The binder, an antibody Fv, covered a patch of a transposase where a loop near the N-terminus runs into a short helix, with an arginine-rich loop alongside. All structures and binding changes described here were computed by a model that evaluated predicted interfaces, and none was measured.

Target sequence: MIRIDSIWLATELMDMRAGTETALARVIAVFGAAKPHCAYLFANRRATRMKVLVHDGFGIWLAARRLNQGKFHWPGIRHGSEMQLDIEQLQALVLGLPWQRAGSSGAITRL

Starting design: VH: EVQLVESGGGLIQPGGSLRLSCVVSGFTISSAWMSWIRQAPGKGLEWVSVIVIVGISRYADSVKGRFTISRDSSQNTLYLQMNSLRAEDTAVYYCARSDEEDDAWGQGTLVTVSS VL: DIQMTQSPSPLSASVGDRVTITCQASQDIYGFLNWYQQKPGKAPKLLIHDADTLEAGVPSRFSGSGSGTDFTFTISSLQPEDIATYYCQQGDLERATFGGGTKVEIK

Structure prediction before any mutation:
Amino acid sequence: MIRIDSIWLATELMDMRAGTETALARVIAVFGAAKPHCAYLFANRRATRMKVLVHDGFGIWLAARRLNQGKFHWPGIRHGSEMQLDIEQLQALVLGLPWQRAGSSGAITRL
Amino acid sequence: EVQLVESGGGLIQPGGSLRLSCVVSGFTISSAWMSWIRQAPGKGLEWVSVIVIVGISRYADSVKGRFTISRDSSQNTLYLQMNSLRAEDTAVYYCARSDEEDDAWGQGTLVTVSS
Amino acid sequence: DIQMTQSPSPLSASVGDRVTITCQASQDIYGFLNWYQQKPGKAPKLLIHDADTLEAGVPSRFSGSGSGTDFTFTISSLQPEDIATYYCQQGDLERATFGGGTKVEIK
């Protein structure tokens, strides 16, 4: 089981054709480092695809996710260059659901 | 508007070297994936190389070790250094910007490798 | 390296015909497949990215479908200006491979 202590989202976009080495370089450019037990999230311009780079303490791996319909609710650059998510926010994000609690009582923010 | 202009093609003997240039305008070269694609006369398209935003480069197996892609952000120019040229490197060489939703291509520059 | 097998090549059809071109990858490329149009003496033009998404300004008679290893490009009603060579191209993991091309001619 992979232990993840922190989940970070980049508001800057990444080309989803990127491989693991390129994604790692992108993490370092945006976040300053790829820290152990952290996950780093990127989306494409259309927010129809995302990639997660995970440092698990022993190595780096990259996971990709595609929505067949709809888009990931990716925050714009006005929210800063990065955001931290908790696990419930991540679960909503990867399902293409609203995950920010910006005053919406109908948002899916709990499992 | 986005423009890409290749130059530096010409006739060269096998074993020679040549450097292609591609001057871009309408965008900053370091903000995009930049590629070289070639087309031998009467043949199909062949990808040659890419340099991605963070500066990592990839090469087709047919040119790896002989060709080097690079860019100069201050001159907004992409380069392809071609060493140890062979007859099968004869082609029109295109410079291209690509992203997931759009691309732009230059008009190409002809490289002929012949004795 | 990933091989792209494109068929048919060449292809002749009449104006108004439905034209179908197929592209098969040697391994799963998911949906990272593009379709290009190249007219004689011109640089290639991107028509479709991500297997099924039309570029801005591309006529709706062009379409793409497929995932995994098998992809299809369709011109629903061939027009005289569609005479060109069509290429599929995969771009996953920063490397690219083009198919051999399909030259479309009008009878």

Numbering is sequential along each chain. Binder residues are marked VH or VL, and unmarked residues belong to the target. Each variant was made from the baseline, the best design up to that point, and compared with it.

## Variant 1: VL T53E

VL T53, in CDR-L2, hydrogen-bonded to R46 in the target's arginine-rich loop. The T53E variant kept about the same predicted affinity and was not carried forward. The glutamate formed a salt bridge with R46, but VL D50 lost its own bridge to that arginine and VH E101 stopped packing against R45. The edit probably just swapped one acidic partner of R46 for another.

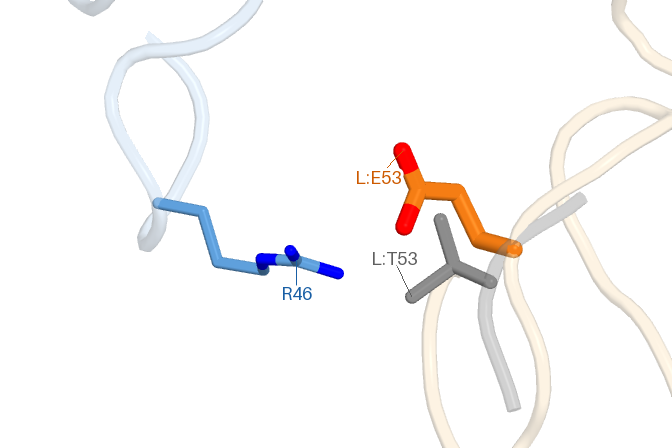
VL T53E beside target R46, with the old side chain in gray, the new one in orange and target residues in blue. The close-ups each come from a single predicted structure, whose polar contacts are dashed; only those that persist from model to model count as bonds in the text.

## Variant 2: VH W33F/VL D50R

VH W33, in CDR-H1, lay against D15, R17 and A18, while VL D50, in CDR-L2, formed salt bridges with R46 and R49. According to the model, W33F/D50R likely diminished binding severely, and the baseline stood. The complex could not be placed reliably. Phenylalanine offers less surface than tryptophan, and an arginine at VL 50 would face positive charges, so either edit could have been responsible.

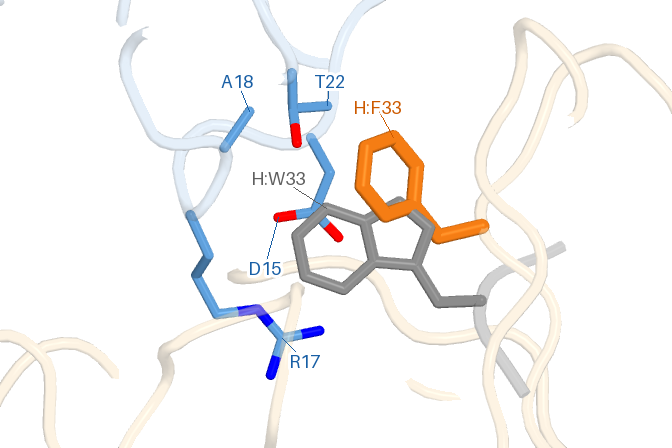
VH W33F with target D15, R17, A18 and T22.

## Variant 3: VH R58P

VH R58, in CDR-H2, made a salt bridge with E21 on the target helix. The predicted change for R58P was a large decrease in binding, and the edit was dropped. No dependable binding geometry emerged. Proline removes the charge, but it also lacks a backbone NH and restricts the chain, so distortion of CDR-H2 may have mattered more than the missing bridge.

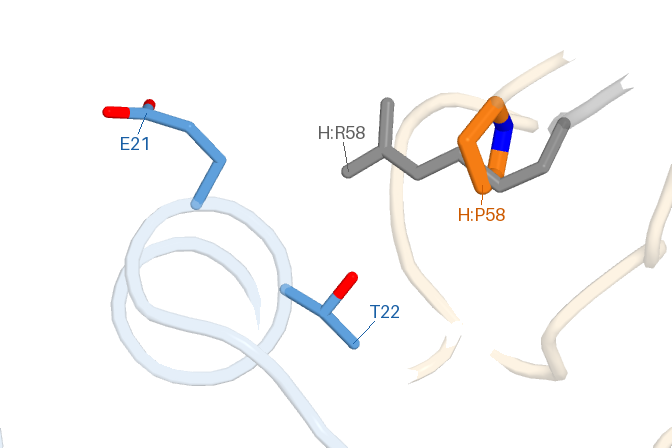
VH R58P with target E21 and T22.

## Variant 4: VH W33K/E100K

VH W33 rested on D15, R17 and A18. VH E100, in CDR-H3, hydrogen-bonded to the backbone of M16 and packed against M16 and N44, although it sat near the like charge of D15. The W33K/E100K variant lost much of its predicted affinity and was set aside. The model found no convincing way to dock it. Lysine might seem a good partner for D15, but these edits removed an aromatic face and a hydrogen-bond acceptor while adding positive charge near several target arginines. Their separate effects were not resolved.

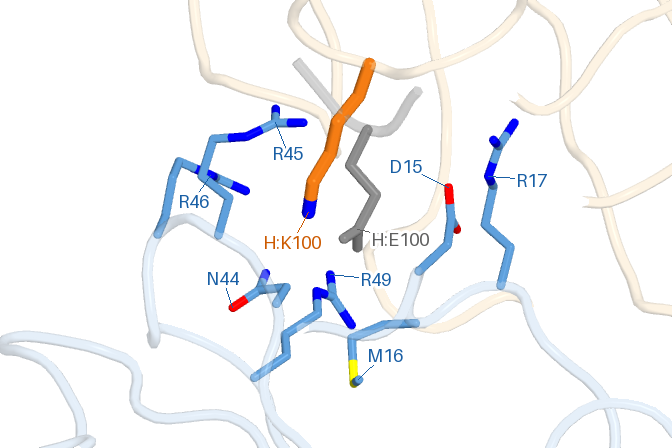
VH E100K, laid onto the earlier design's pose, with target D15, M16, R17, N44, R45, R46 and R49.

## Variant 5: VL Y30D/G91Q

VL Y30, in CDR-L1, had no consistent contact with the target, and VL G91, in CDR-L3, only grazed R17. By the model's account, Y30D/G91Q likely enhanced binding, and it became the baseline.

VL D30 formed a salt bridge with R49, while VL Q91 packed against R17 and hydrogen-bonded to it. VH S98 also gained a hydrogen bond to R17, although VL D50 lost its bridge to R46 and VH E101 its packing on R45. Both edits gave an arginine a polar partner from a position that had contributed little, which plausibly explained the gain. This comparison could not divide the credit.

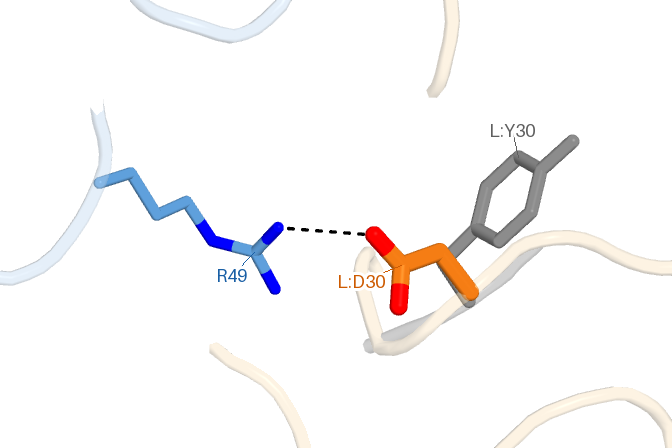
VL Y30D with target R49.

## Variant 6: VH I56L

VH I56, in CDR-H2, packed against E21 and T22. For I56L the model showed essentially no change in binding, so isoleucine stayed. Leucine touched the same helix residues, and elsewhere VH E100 lost its packing on N44. The position seemed to accept a similarly sized aliphatic side chain regardless of its branching.

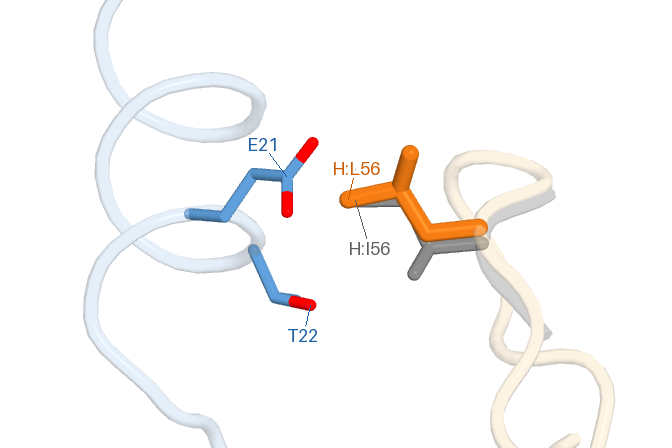
VH I56L with target E21 and T22.

## Variant 7: VH V52Y/I56L

Within CDR-H2, VH V52 lightly brushed T22, and VH I56 lay against E21 and T22. The V52Y/I56L variant suffered a large loss of predicted affinity and was discarded. Its position on the target could not be established with confidence. Because I56L alone had been tolerated, V52Y was the likelier cause, perhaps because the space beside T22 could not hold a tyrosine ring.

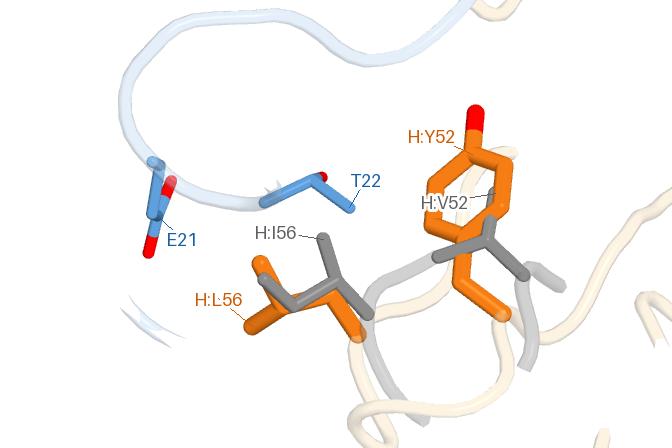
VH V52Y and I56L with target E21 and T22.

## Variant 8: VH D99T

VH D99, in CDR-H3, formed a salt bridge with R45. The model indicated that D99T likely strengthened binding, and the edit joined the baseline.

Threonine gave up the bridge and made only glancing contact with D15 and R17, so the contacts did not explain the gain. One possibility is that removing a charge from the acidic run of VH D99, E100 and E101 eased repulsion within the loop or with the target's D15.

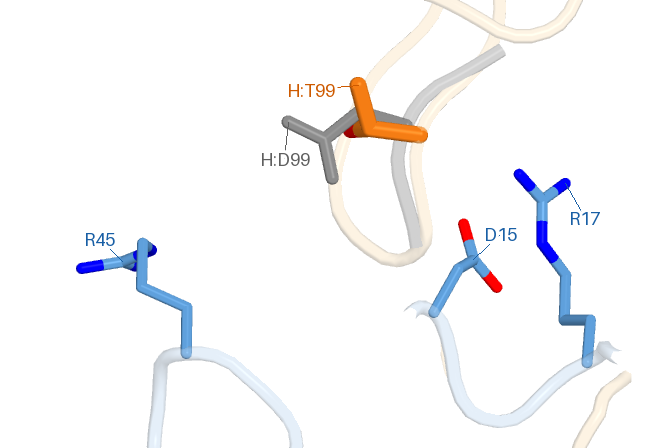
VH D99T with target D15, R17 and R45.

## Variant 9: VH R58F

In the current baseline, VH R58 no longer bridged to E21 and only skimmed E21 and T22. Predicted binding was about unchanged for R58F, which was not kept. Phenylalanine made equally marginal contact. VH I56 picked up A25, but VH V54 and I56 both came off T22, and VL D50 lost its bridge to R49. The positive charge at VH 58 appeared dispensable here, and a plain ring offered no net advantage.

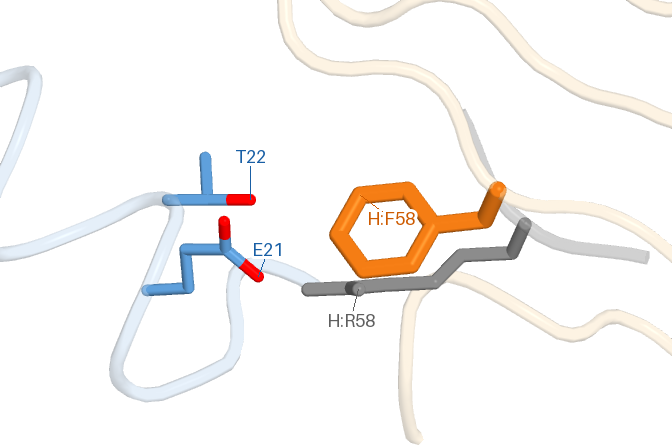
VH R58F with target E21 and T22.

## Variant 10: VH I56L/VL L93N

VH I56 sat against E21 and T22, and VL L93, in CDR-L3, shared a backbone-to-backbone hydrogen bond with R17. The I56L/L93N variant held its predicted affinity, leaving the baseline as it was. Both new residues reproduced the old contacts. A main-chain bond does not directly involve the side chain, which probably explained why VL 93 tolerated a switch from hydrophobic to polar.

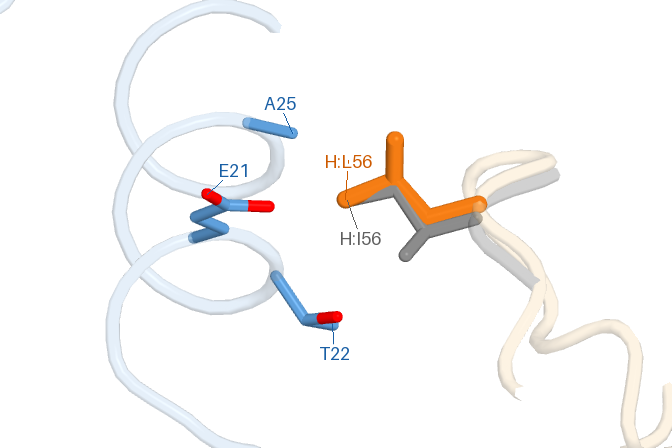
VH I56L with target E21, T22 and A25.

## Variant 11: VH I29V

VH I29, in CDR-H1, made no lasting contact with the target. In the model, I29V likely had no effect on binding, and it was not adopted. Valine did not engage the target either, and the loss of a methyl group apparently left the binding loops undisturbed.

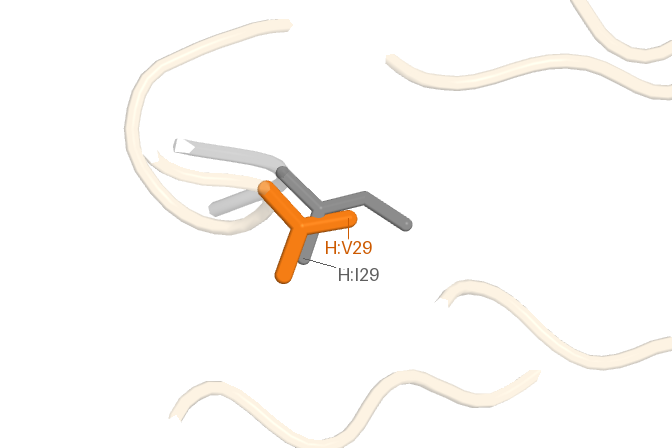
VH I29V, with no target residue close enough to be drawn.

## Variant 12: VH V52L/VL F32V

VH V52 made slight contact with T22, while VL F32, in CDR-L1, packed against M16, R17 and R49. The computed result for V52L/F32V was a steep decrease in binding, and neither edit was retained.

VL V32 reached only R17, and VH L52 still just brushed T22. VH W33 lost A18, and VH V54 lost T22 and A25. New backbone hydrogen bonds from VL D30 and G31 to R49, along with a restored bridge from VL D50 to R46, did not compensate. Losing the ring that spanned both target loops was a plausible cause, but the larger residue at VH 52 may also have shifted the helix contacts.

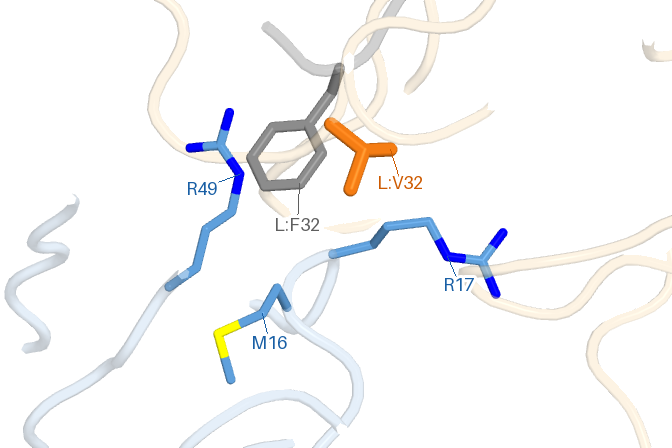
VL F32V with target M16, R17 and R49.

## Variant 13: VH E100G

VH E100 packed against D15, M16 and N44 and hydrogen-bonded to N44 and the M16 backbone, still close to the negative charge of D15. The E100G variant lost a great deal of predicted affinity, so glutamate stayed. Glycine kept only a faint contact with R17. The glutamate's hydrogen bonds and packing evidently outweighed any repulsion from D15, and glycine may also have made CDR-H3 too flexible.

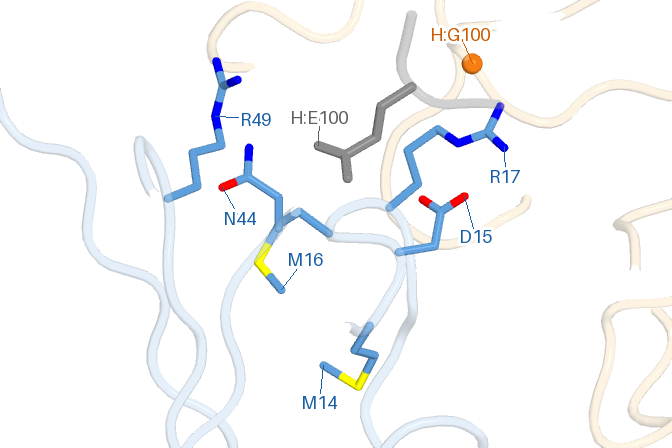
VH E100G with target M14, D15, M16, R17, N44 and R49.

## Variant 14: VH R58Y/VL D92K

VH R58 was at the fringe of E21 and T22, and VL D92, in CDR-L3, scarcely reached R17. The model suggested that R58Y/D92K likely improved binding, and it became the baseline.

VH Y58 hydrogen-bonded to T22, whereas VL K92 only grazed M16 and R17. VH V52 now packed on T22 in place of VH V54 and I56. VL D30 gained a backbone hydrogen bond to R49, and VL L93 lost its own to R17. Since phenylalanine at VH 58 had been neutral, the tyrosine hydroxyl was an appealing explanation, but neither edit was tested alone.

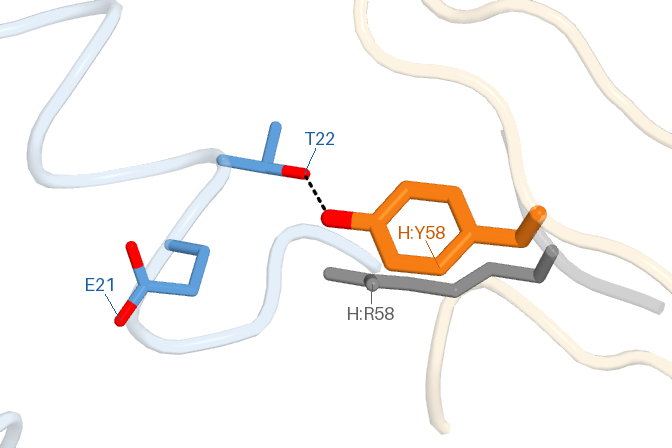
VH R58Y with target E21 and T22.

## Variant 15: VL D30Y

VL D30 by now engaged both R49 and R66 through salt bridges and backbone hydrogen bonds. For D30Y, a return to the starting residue, the prediction was a decrease in binding, and aspartate was kept. Tyrosine held no stable contact with the target, and VL F32 lost its packing on R17. This single edit showed that the aspartate mattered in its own right, probably because a small acid complemented the neighboring arginines.

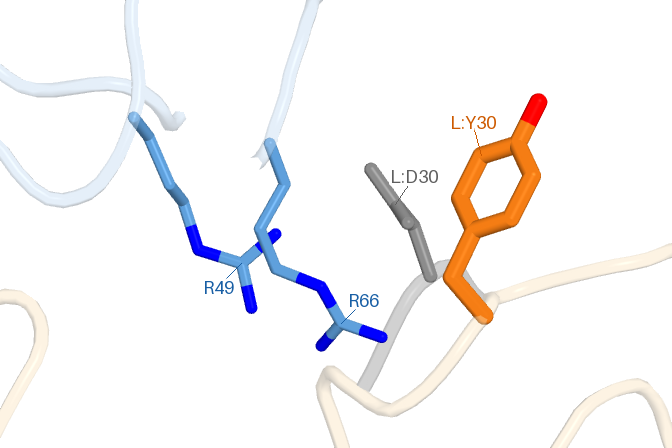
VL D30Y with target R49 and R66.

## Variant 16: VH I56F

VH I56 packed only against E21 in this baseline. The I56F variant lost predicted affinity and was not taken up. Phenylalanine reached E21, T22 and A25, and VL E94 gained a backbone hydrogen bond with R17, but VH V52 came off T22 and VH V54 off R26. Given that leucine had been tolerated, the bulkier ring probably displaced its neighbors from the helix.

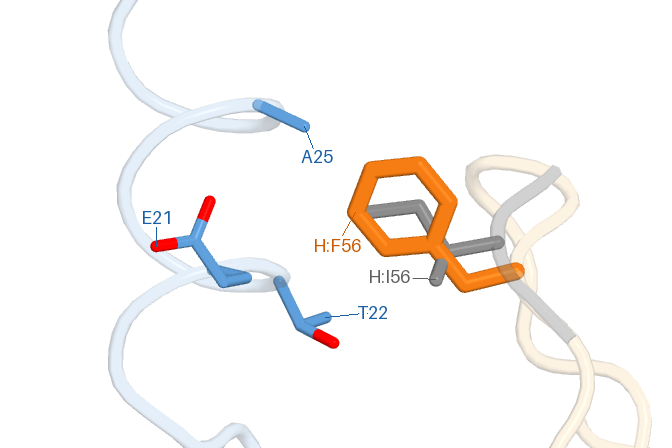
VH I56F with target E21, T22 and A25.

## The resulting design

The best design overall was variant 14, carrying VH R58Y/D99T and VL Y30D/G91Q/D92K. It was predicted to bind far better than the starting design, and its interface was modelled with confidence.

Final design: VH: EVQLVESGGGLIQPGGSLRLSCVVSGFTISSAWMSWIRQAPGKGLEWVSVIVIVGISYYADSVKGRFTISRDSSQNTLYLQMNSLRAEDTAVYYCARSTEEDDAWGQGTLVTVSS VL: DIQMTQSPSPLSASVGDRVTITCQASQDIDGFLNWYQQKPGKAPKLLIHDADTLEAGVPSRFSGSGSGTDFTFTISSLQPEDIATYYCQQQKLERATFGGGTKVEIK

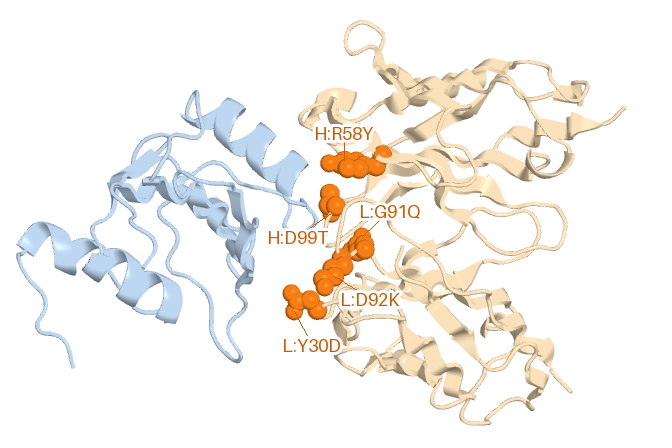
The whole final complex, with the target in pale blue, the binder in pale orange and side chains that differ from the start as orange spheres.

## What the predictions favored

On the target loop from D15 to G19, the predictions favored aromatic packing surrounded by hydrogen bonds. VH W33 and VL F32 supplied the rings, although both were only ever changed alongside another edit. VH S98 and VL Q91 gave R17 neutral polar partners, and VL E94, never edited, bonded to the G19 backbone and T22. Glutamate at VH 100, linking M16 and N44, was strongly preferred to glycine despite its proximity to D15.

Toward the other arginines, the model favored well-placed acids: aspartate at VL 30 for R49 and R66, with VH E101 serving R45 and R46. More negative charge was not automatically better, since glutamate at VL 53 added nothing and threonine outperformed aspartate at VH 99.

Along the helix from E21 to R26, the favored arrangement was compact aliphatic residues, with valine at VH 52 and 54 and isoleucine or leucine at VH 56, plus a tyrosine at VH 58 bonding to T22. The predictions argued against proline at VH 58, glycine at VH 100 and phenylalanine at VH 56. With less certainty, because the edits came in pairs, they also disfavored enlarging VH 52, shrinking or replacing the rings at VH 33 and VL 32, and putting positive charge at VL 50 or VH 100.